Substitutions in a minibinder against an Acidobacteriota nucleotidyltransferase

The target was a nucleotidyltransferase from Acidobacteriota, possibly a single domain of it: MVELARDFDEFFSCLTAHNVEFVIVGAYALAFHGVPRFTGDIDVLIRPNRILQMGVEPVQIHVISSVSGVTWDEAWEGRKVGPWGDHELPFIGRREFIRNKRASGRLKDLADIEALGDDDPASD

The starting design was a 65-residue minibinder: SLYEEFPEFFEELKTKSEDEAIKEIKEKAKEYGVDLAEKVVKFIAKNVHSKIGFLAFSLIVAQKQ

Structure prediction before any mutation:
């Protein structure tokens, strides 16, 4: 049995080998943007698809087809590619991340926005 | 959903050798128009007892559909 970190690496390698379109969101995207809060499962946003509408996965990877406040097209167009191990993976962009967290509106989401340093850098 | 259509296929793989699973995974993907890379087939075959291989297979095939 391969360890969880190794399974994630090989899993993403499989997806990129077949040009699967996805965007990393959630806690791992928060860490990519400078707030290291690696907890729980990796959240992976995919294009809405009737075939995969179940969205439930059995391991530490959550695959979802929607998030609050941000469409798939917005997340895909605004994505930032960054390093994850030996890979270059797409993460939700900072602007879209903040929009998602505000739309969710939970106390932990608002804390994540504050931890990033500002809701909108231009609001000064 | 393809995820629902694949459970019986993946249950059968759990009883097969890794070499036999590799062959069957390749053939199943080809039925859906996908020619899986060798490392991908090996990863899926190695992980037939966990759901991460099933998830990888399903995402790759579903994107092609």
């Amino acid at each position: 049995m391969v360890e969880l970190a190794r399974d994630f690496d090989e899993f993403f390698s499989c997806l990129t080998a077949h040009n699967v379109e996805f965007v990393i969101v959630g806690a791992y995207a928060l860490a990519f943007h400078g707030v290291p809060r690696f907890t729980g499962d990796i959240d992976v946003l995919i294009r809405p698809n009737r075939i995969l509408q179940m969205g439930v996965e059995p391991v530490q990877i959550h695959v979802i087809s929607s998030v609050s406040g941000v469409t798939w097209d917005e997340a895909w167009e605004g994505r930032k590619v960054g390093p994850w191990g030996d890979h270059e993976l797409p993460f939700i962009g900072r602007r879209e991340f903040i929009r998602n967290k505000r739309a969710s509106g939970r106390l932990k989401d608002l804390a994540d926005i504050e931890a990033l340093g500002d809701d909108d850098p231009a609001s000064d | 959903s393809l995820y629902e259509e694949f459970p019986e296929f993946f249950e059968e793989l759990k009883t097969k050798s890794e070499d036999e699973a590799i062959k069957e995974i390749k053939e199943k993907a080809k039925e859906y128009g996908v020619d899986l890379a060798e490392k991908v087939v090996k990863f899926i075959a190695k992980n037939v007892h966990s759901k991460i291989g099933f998830l990888a297979f399903s995402l790759i095939v579903a994107q092609k559909q």

The site on the target combined a helix face running from D7 to H18, the strand residues I61 and V63, and loop residues including N19 to E21, I46, R50 to G55 and P58. The binder met it mainly with its third and fourth helices. All structures and binding outcomes here were computed rather than measured, each outcome reflecting how a prediction rated the interface.

Design 1. Compared with the starting design, V34Y/A37T/V40I/A62L was predicted to bind far worse. The binder's V34, A37 and V40 had gathered around the target's H18, and A62 had rested on the target's L52. The variant could not be placed reliably on the target. Every new side chain was larger, so crowding was plausible, but no single substitution could be blamed. The starting design was kept.

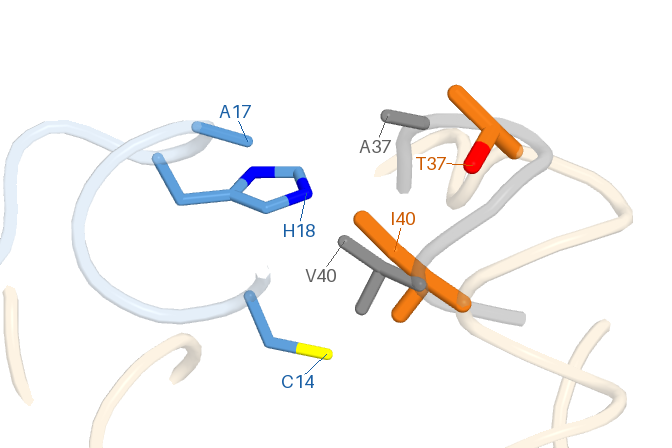
V40I and A37T near the target's C14, A17 and H18, with old side chains gray, new ones orange and target residues blue. In every panel, a dashed line is a polar contact in that particular model; the text counts only contacts that most of the models share.

Design 2. The model indicated that V40T left the interface about as strong as before. Threonine, shaped like valine but carrying a hydroxyl, still lay against the target's C14 and H18 and added a hydrogen bond to H18. The binder's K39 lost its hydrogen bond to the target's S13, perhaps offsetting that gain. The substitution was set aside.

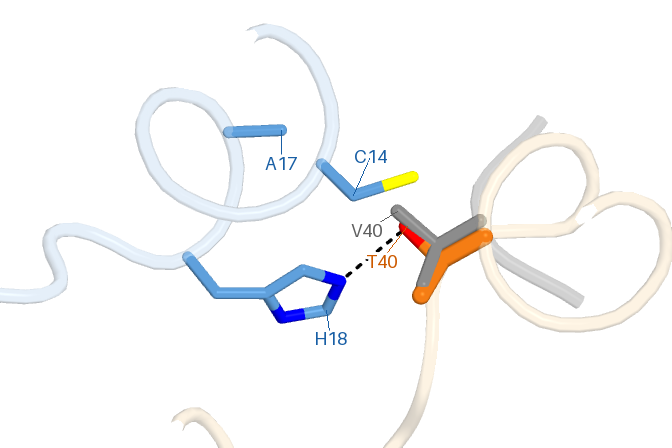
V40T beside the target's C14, A17 and H18.

Design 3. With K46R/I52V/L59Y built in, the binder was expected to be a far looser partner than the starting design. The salt bridge from binder position 46 to the target's E10 disappeared. The shorter V52 lost the target's D7 and only grazed F11 and I61, while Y59 gave up the target's F11 and L15 for I46 and L52. Weaker coverage of F11 probably mattered, and the set was dropped.

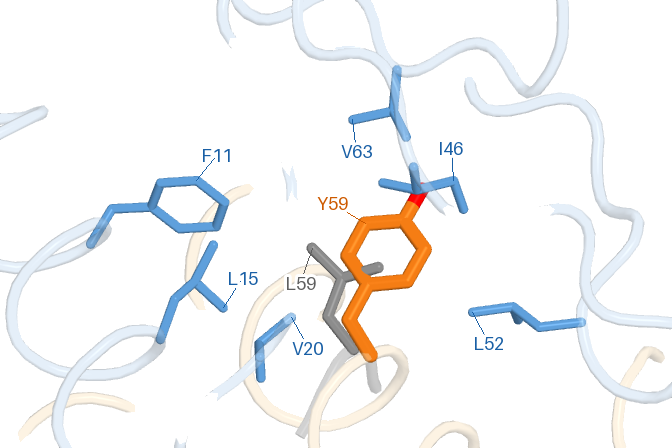
L59Y among the target's F11, L15, V20, I46, L52 and V63.

Design 4. A37G was predicted to make little difference to the starting design. This binder loop residue hydrogen-bonded to the target's H18 through its backbone, so the bond survived removal of the methyl group. The binder's K39 again lost its bond to the target's S13. Alanine was retained.

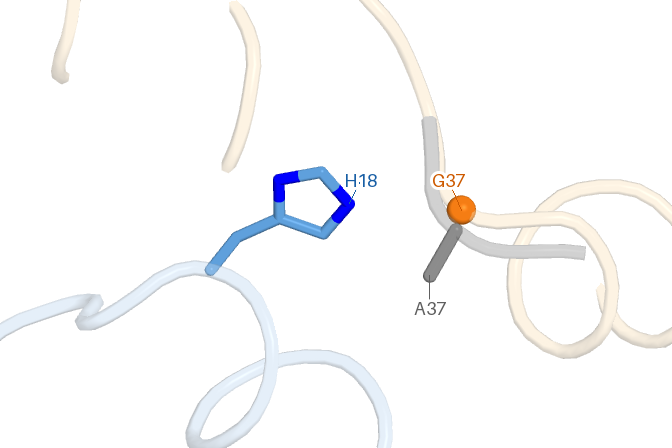
A37G next to the target's H18.

Design 5. Given Y3R, the binder was predicted to bind better than the starting design. Near the binder's N-terminus, tyrosine had touched the target's M54, whereas arginine lay against Q53. A flexible, polar side chain may have suited this loop edge, although the exchange of contacts did not clearly explain the gain. This became the best design so far.

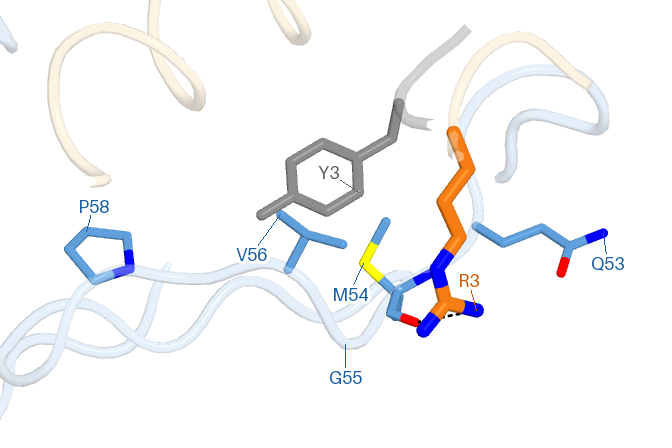
Y3R by the target's Q53, M54, G55, V56 and P58.

Design 6. Against the best design so far, F43Y/L59F/I60L came out far worse in the prediction. The binder's Y43 kept the contacts with the target's E10, F11 and C14, and F59 extended its reach to V20 and V63. However, L60 lost the target's C14 and V20, keeping only H18. The larger ring at 59 may have disturbed its neighbor's fit. None of these was kept.

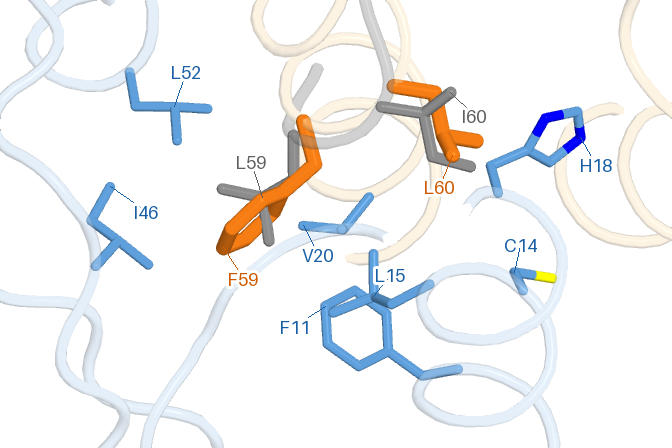
L59F and I60L facing the target's F11, C14, L15, H18, V20, I46 and L52.

Design 7. In the model, V40T/N47R/K51G strengthened the interface. On the binder's third helix, N47 had only brushed the target's D7, but the longer, positive R47 formed salt bridges with both D7 and E10. T40 again hydrogen-bonded to the target's H18. G51 largely withdrew from the target's E57 and P58, and the binder's L55 gained contact with M54. Since V40T alone had been neutral, the salt bridges were an attractive but unproven explanation. The whole set was carried into the new best design so far.

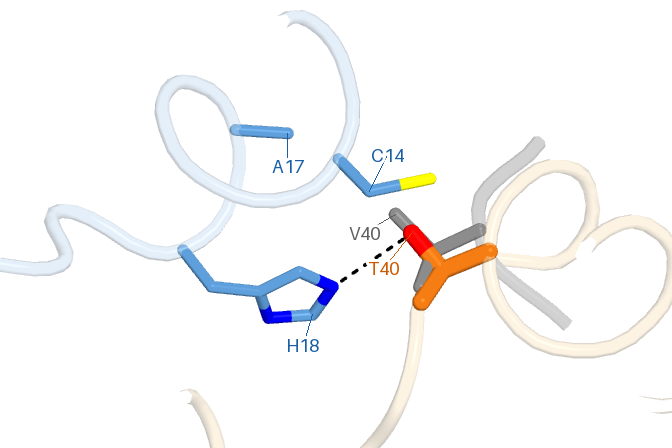
V40T with the target's C14, A17 and H18.

Design 8. F43R/I52Y/F54V/L59G was expected to make the binder a much looser partner than design 7, and no dependable bound structure emerged. The binder's F43, I52 and L59 had all touched the target's F11, while F54 had been peripheral. Introducing a charge, a bulky ring and a cavity around F11 at once probably disrupted the hydrophobic center of the interface. The set was discarded.

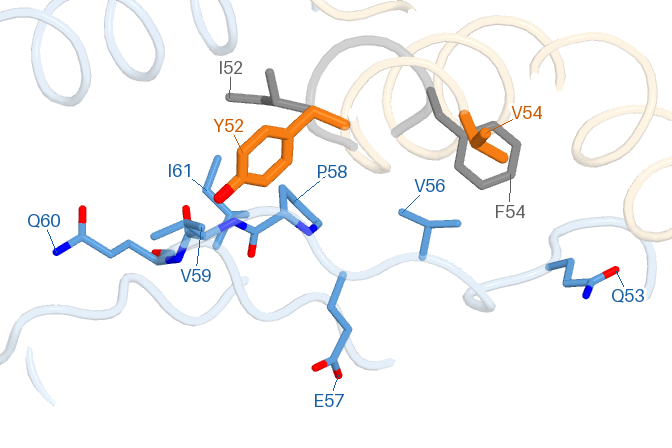
I52Y and F54V, laid onto the earlier design's pose, near the target's Q53 and V56 to I61.

Design 9. A37L was a probable impairment relative to design 7, according to the prediction. Leucine kept the backbone hydrogen bond to the target's H18 and added side-chain contact with it, so the contacts did not explain the decline. Because glycine had been tolerated, this binder loop position may simply have favored small residues. Alanine stayed.

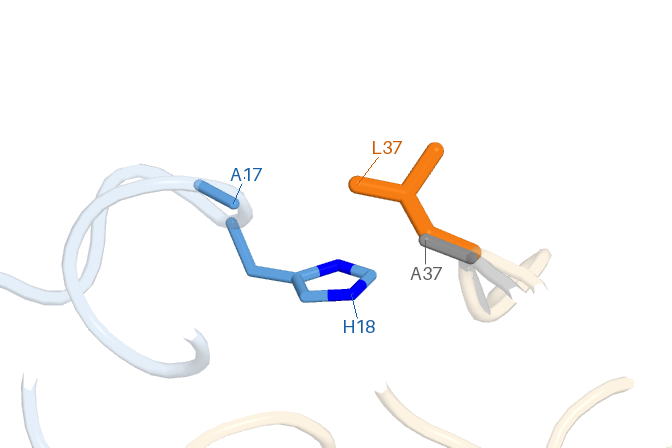
A37L beside the target's A17 and H18.

Design 10. Given F43W/L59I/Q63Y, the binder was computed to bind far worse than design 7. W43 added contact with the target's D7 and a hydrogen bond to E10, and I59 traded the target's L52 for V63. Y63 lost the bond to the target's N19 backbone but gained contacts with E21 and I51. Elsewhere, the binder's T40 lost its bond to H18, L55 left P58, and I60 left V20. The larger rings may have shifted the binder, and the set was not kept.

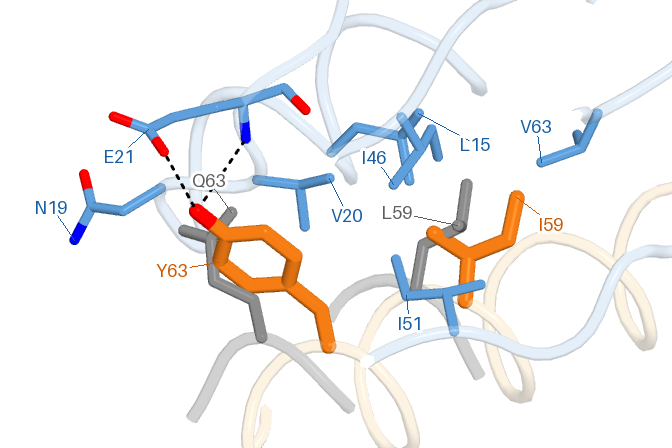
L59I and Q63Y near the target's L15, N19, V20, E21, I46, I51 and V63.

Design 11. Compared with design 7, E4H/R47E/L55W was predicted to bind worse. The binder's H4 only skimmed the target's Q53. Reversing the charge at 47 broke the salt bridges to the target's D7 and E10, although E47 paired with the target's R6 and the binder's K46 took over E10. W55 lost the target's F11, M54, P58 and I61, touching V56 and V63 instead, and the binder's L59 also left F11. Either the charge reversal or the poorer hydrophobic fit could have been responsible. Design 7 remained the reference.

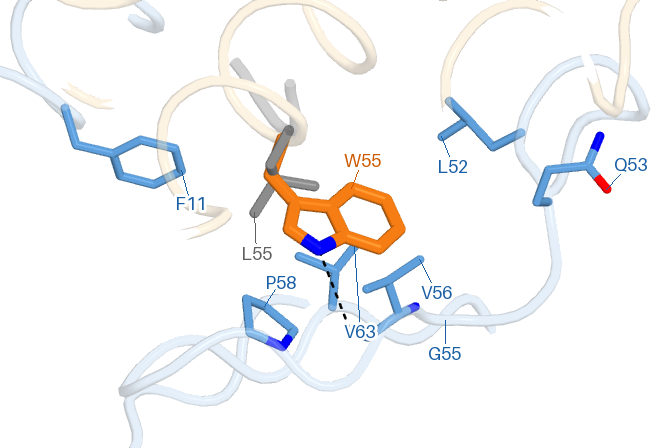
L55W among the target's F11, L52, Q53, G55, V56, P58 and V63.

Design 12. The model suggested that K46R left the interface essentially intact. In this background, neither lysine nor arginine at binder position 46 made lasting contact with the target, and the positive charge was conserved. The substitution was not adopted here.

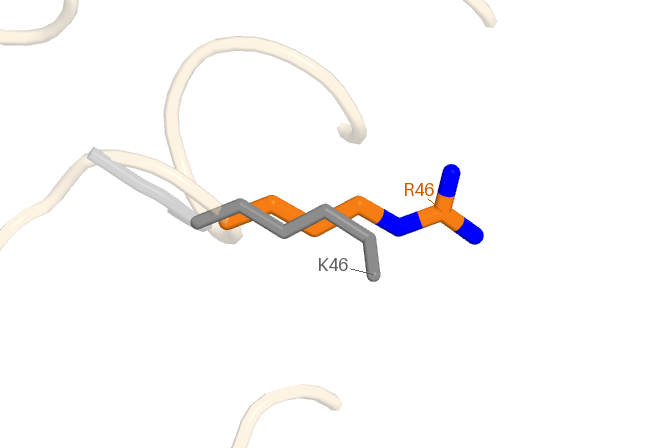
K46R, with no target residue close enough to be drawn.

Design 13. With A21Q/K46R/F54L/S58D, the binder was expected to be a tighter partner than design 7. Its Q21 and R46 made no lasting target contact. On its fourth helix, F54 and S58 had only grazed the target, but L54 now rested on the target's M54, and D58 lay against L52 and hydrogen-bonded to the backbone of Q53 and M54. The binder's P7 also reached M54, while L2 and Q65 left the target's I51. A better grip on this loop was the likeliest reason, though it was not isolated. This became the best design so far.

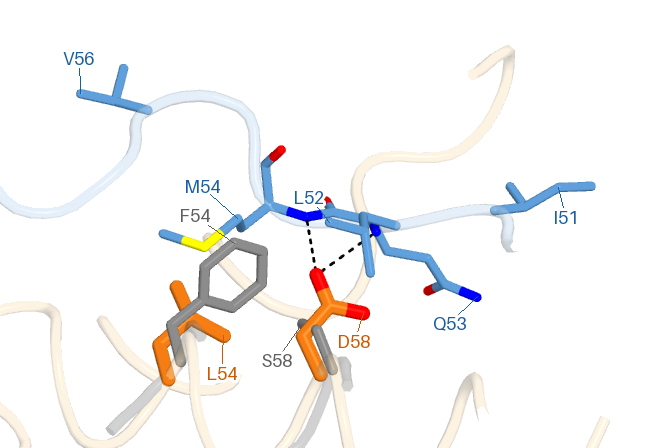
S58D and F54L along the target's I51, L52, Q53, M54 and V56.

Design 14. S1Y was computed to be a probable setback relative to design 13. Neither serine nor tyrosine at the binder's first position held a steady contact with the target, so the contacts offered no explanation. Serine was retained.

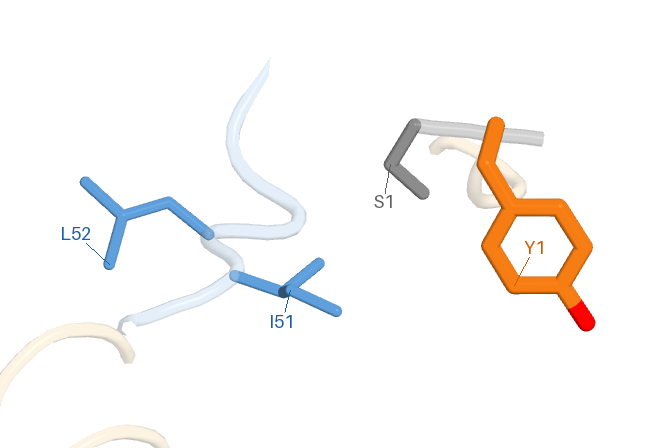
S1Y near the target's I51 and L52.

Design 15. Given P7W/L36Q/A56L/A62Q, the binder was predicted to bind far worse than design 13. W7 lost the target's M54, and the polar Q36 kept only a glancing contact with H18. L56 reached beyond the target's F11 to C14 and L15, and Q62 added a backbone hydrogen bond with R50, but the binder's L55 left P58. Extra bulk at 56 may have wedged the helix outward, though the lost contacts could also have mattered. The set was dropped.

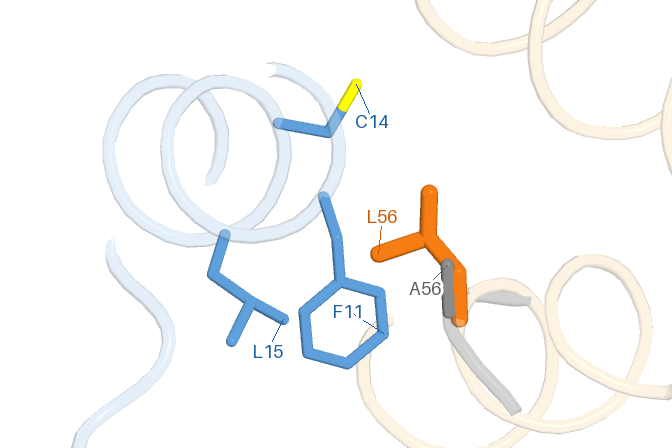
A56L against the target's F11, C14 and L15.

Design 16. Against design 13, E5R/A56Y/L59F was far worse in the prediction, and its bound position was uncertain. The binder's E5 had been marginal, near the target's Q53, whereas A56 had sat against F11 and L59 had nestled among F11, L15, I46, L52 and V63. Two aromatic rings plausibly overfilled this space. None of the substitutions was kept.

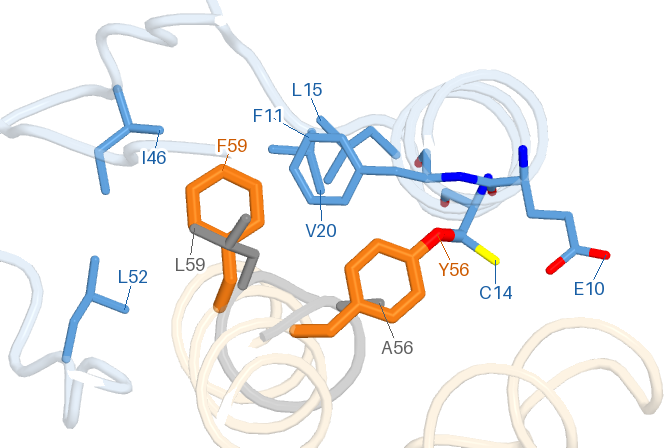
L59F and A56Y near the target's E10, F11, C14, L15, V20, I46 and L52.

Design 17. The model found that D58N left the interface about as strong as in design 13. Asparagine lay along the target's L52, Q53 and M54, keeping the bond to the Q53 backbone but losing that to M54. The binder's F6 gained a backbone hydrogen bond with Q53, while L59 left the target's V63. The negative charge at 58 therefore seemed dispensable, but aspartate was retained.

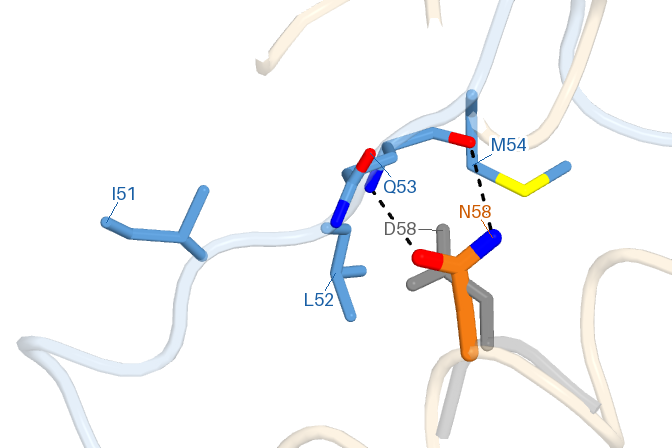
D58N beside the target's I51, L52, Q53 and M54.

The best design overall was design 13, carrying Y3R/A21Q/V40T/K46R/N47R/K51G/F54L/S58D. It had a confidently modelled interface and was predicted to bind far better than the start: SLREEFPEFFEELKTKSEDEQIKEIKEKAKEYGVDLAEKTVKFIARRVHSGIGLLAFDLIVAQKQ

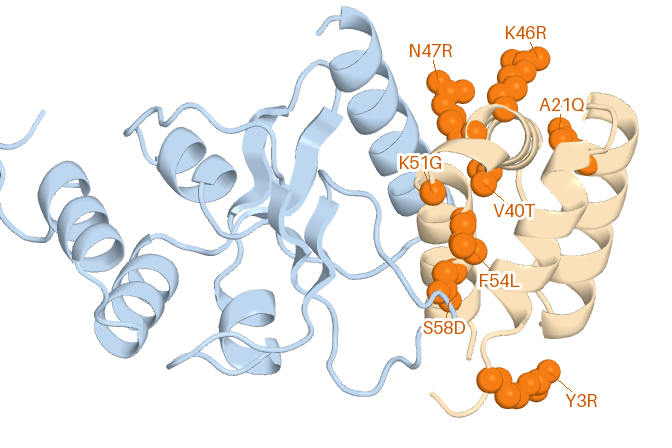
The final complex, with the target pale blue, the binder pale orange and side chains that differ from the start as orange spheres.

For this target, the predictions favored a closely fitted hydrophobic center, with the binder's F43, I52, L55, A56, L59 and I60 covering the target's F11 and nearby nonpolar residues. Every design that altered this group fared worse, though always with several substitutions at once. Around the target's H18, they favored a small residue at binder position 37, valine or threonine at 40, and probably leucine at 36.

At the edges, the favored design had arginine at binder position 47, opposite the target's D7 and E10, and leucine at 54, against the target's M54. Aspartate or asparagine at 58 bonded to the backbone of that loop, and the binder's Q63 bonded to the target's E21 backbone. Arginine was preferred to tyrosine at binder position 3, although it held no steady contact in the final model. The changes to avoid appeared to be bulkier side chains at 37 or in the center, charges or cavities beside the target's F11, and an acidic residue at 47. Added contacts alone were a poor guide to predicted binding.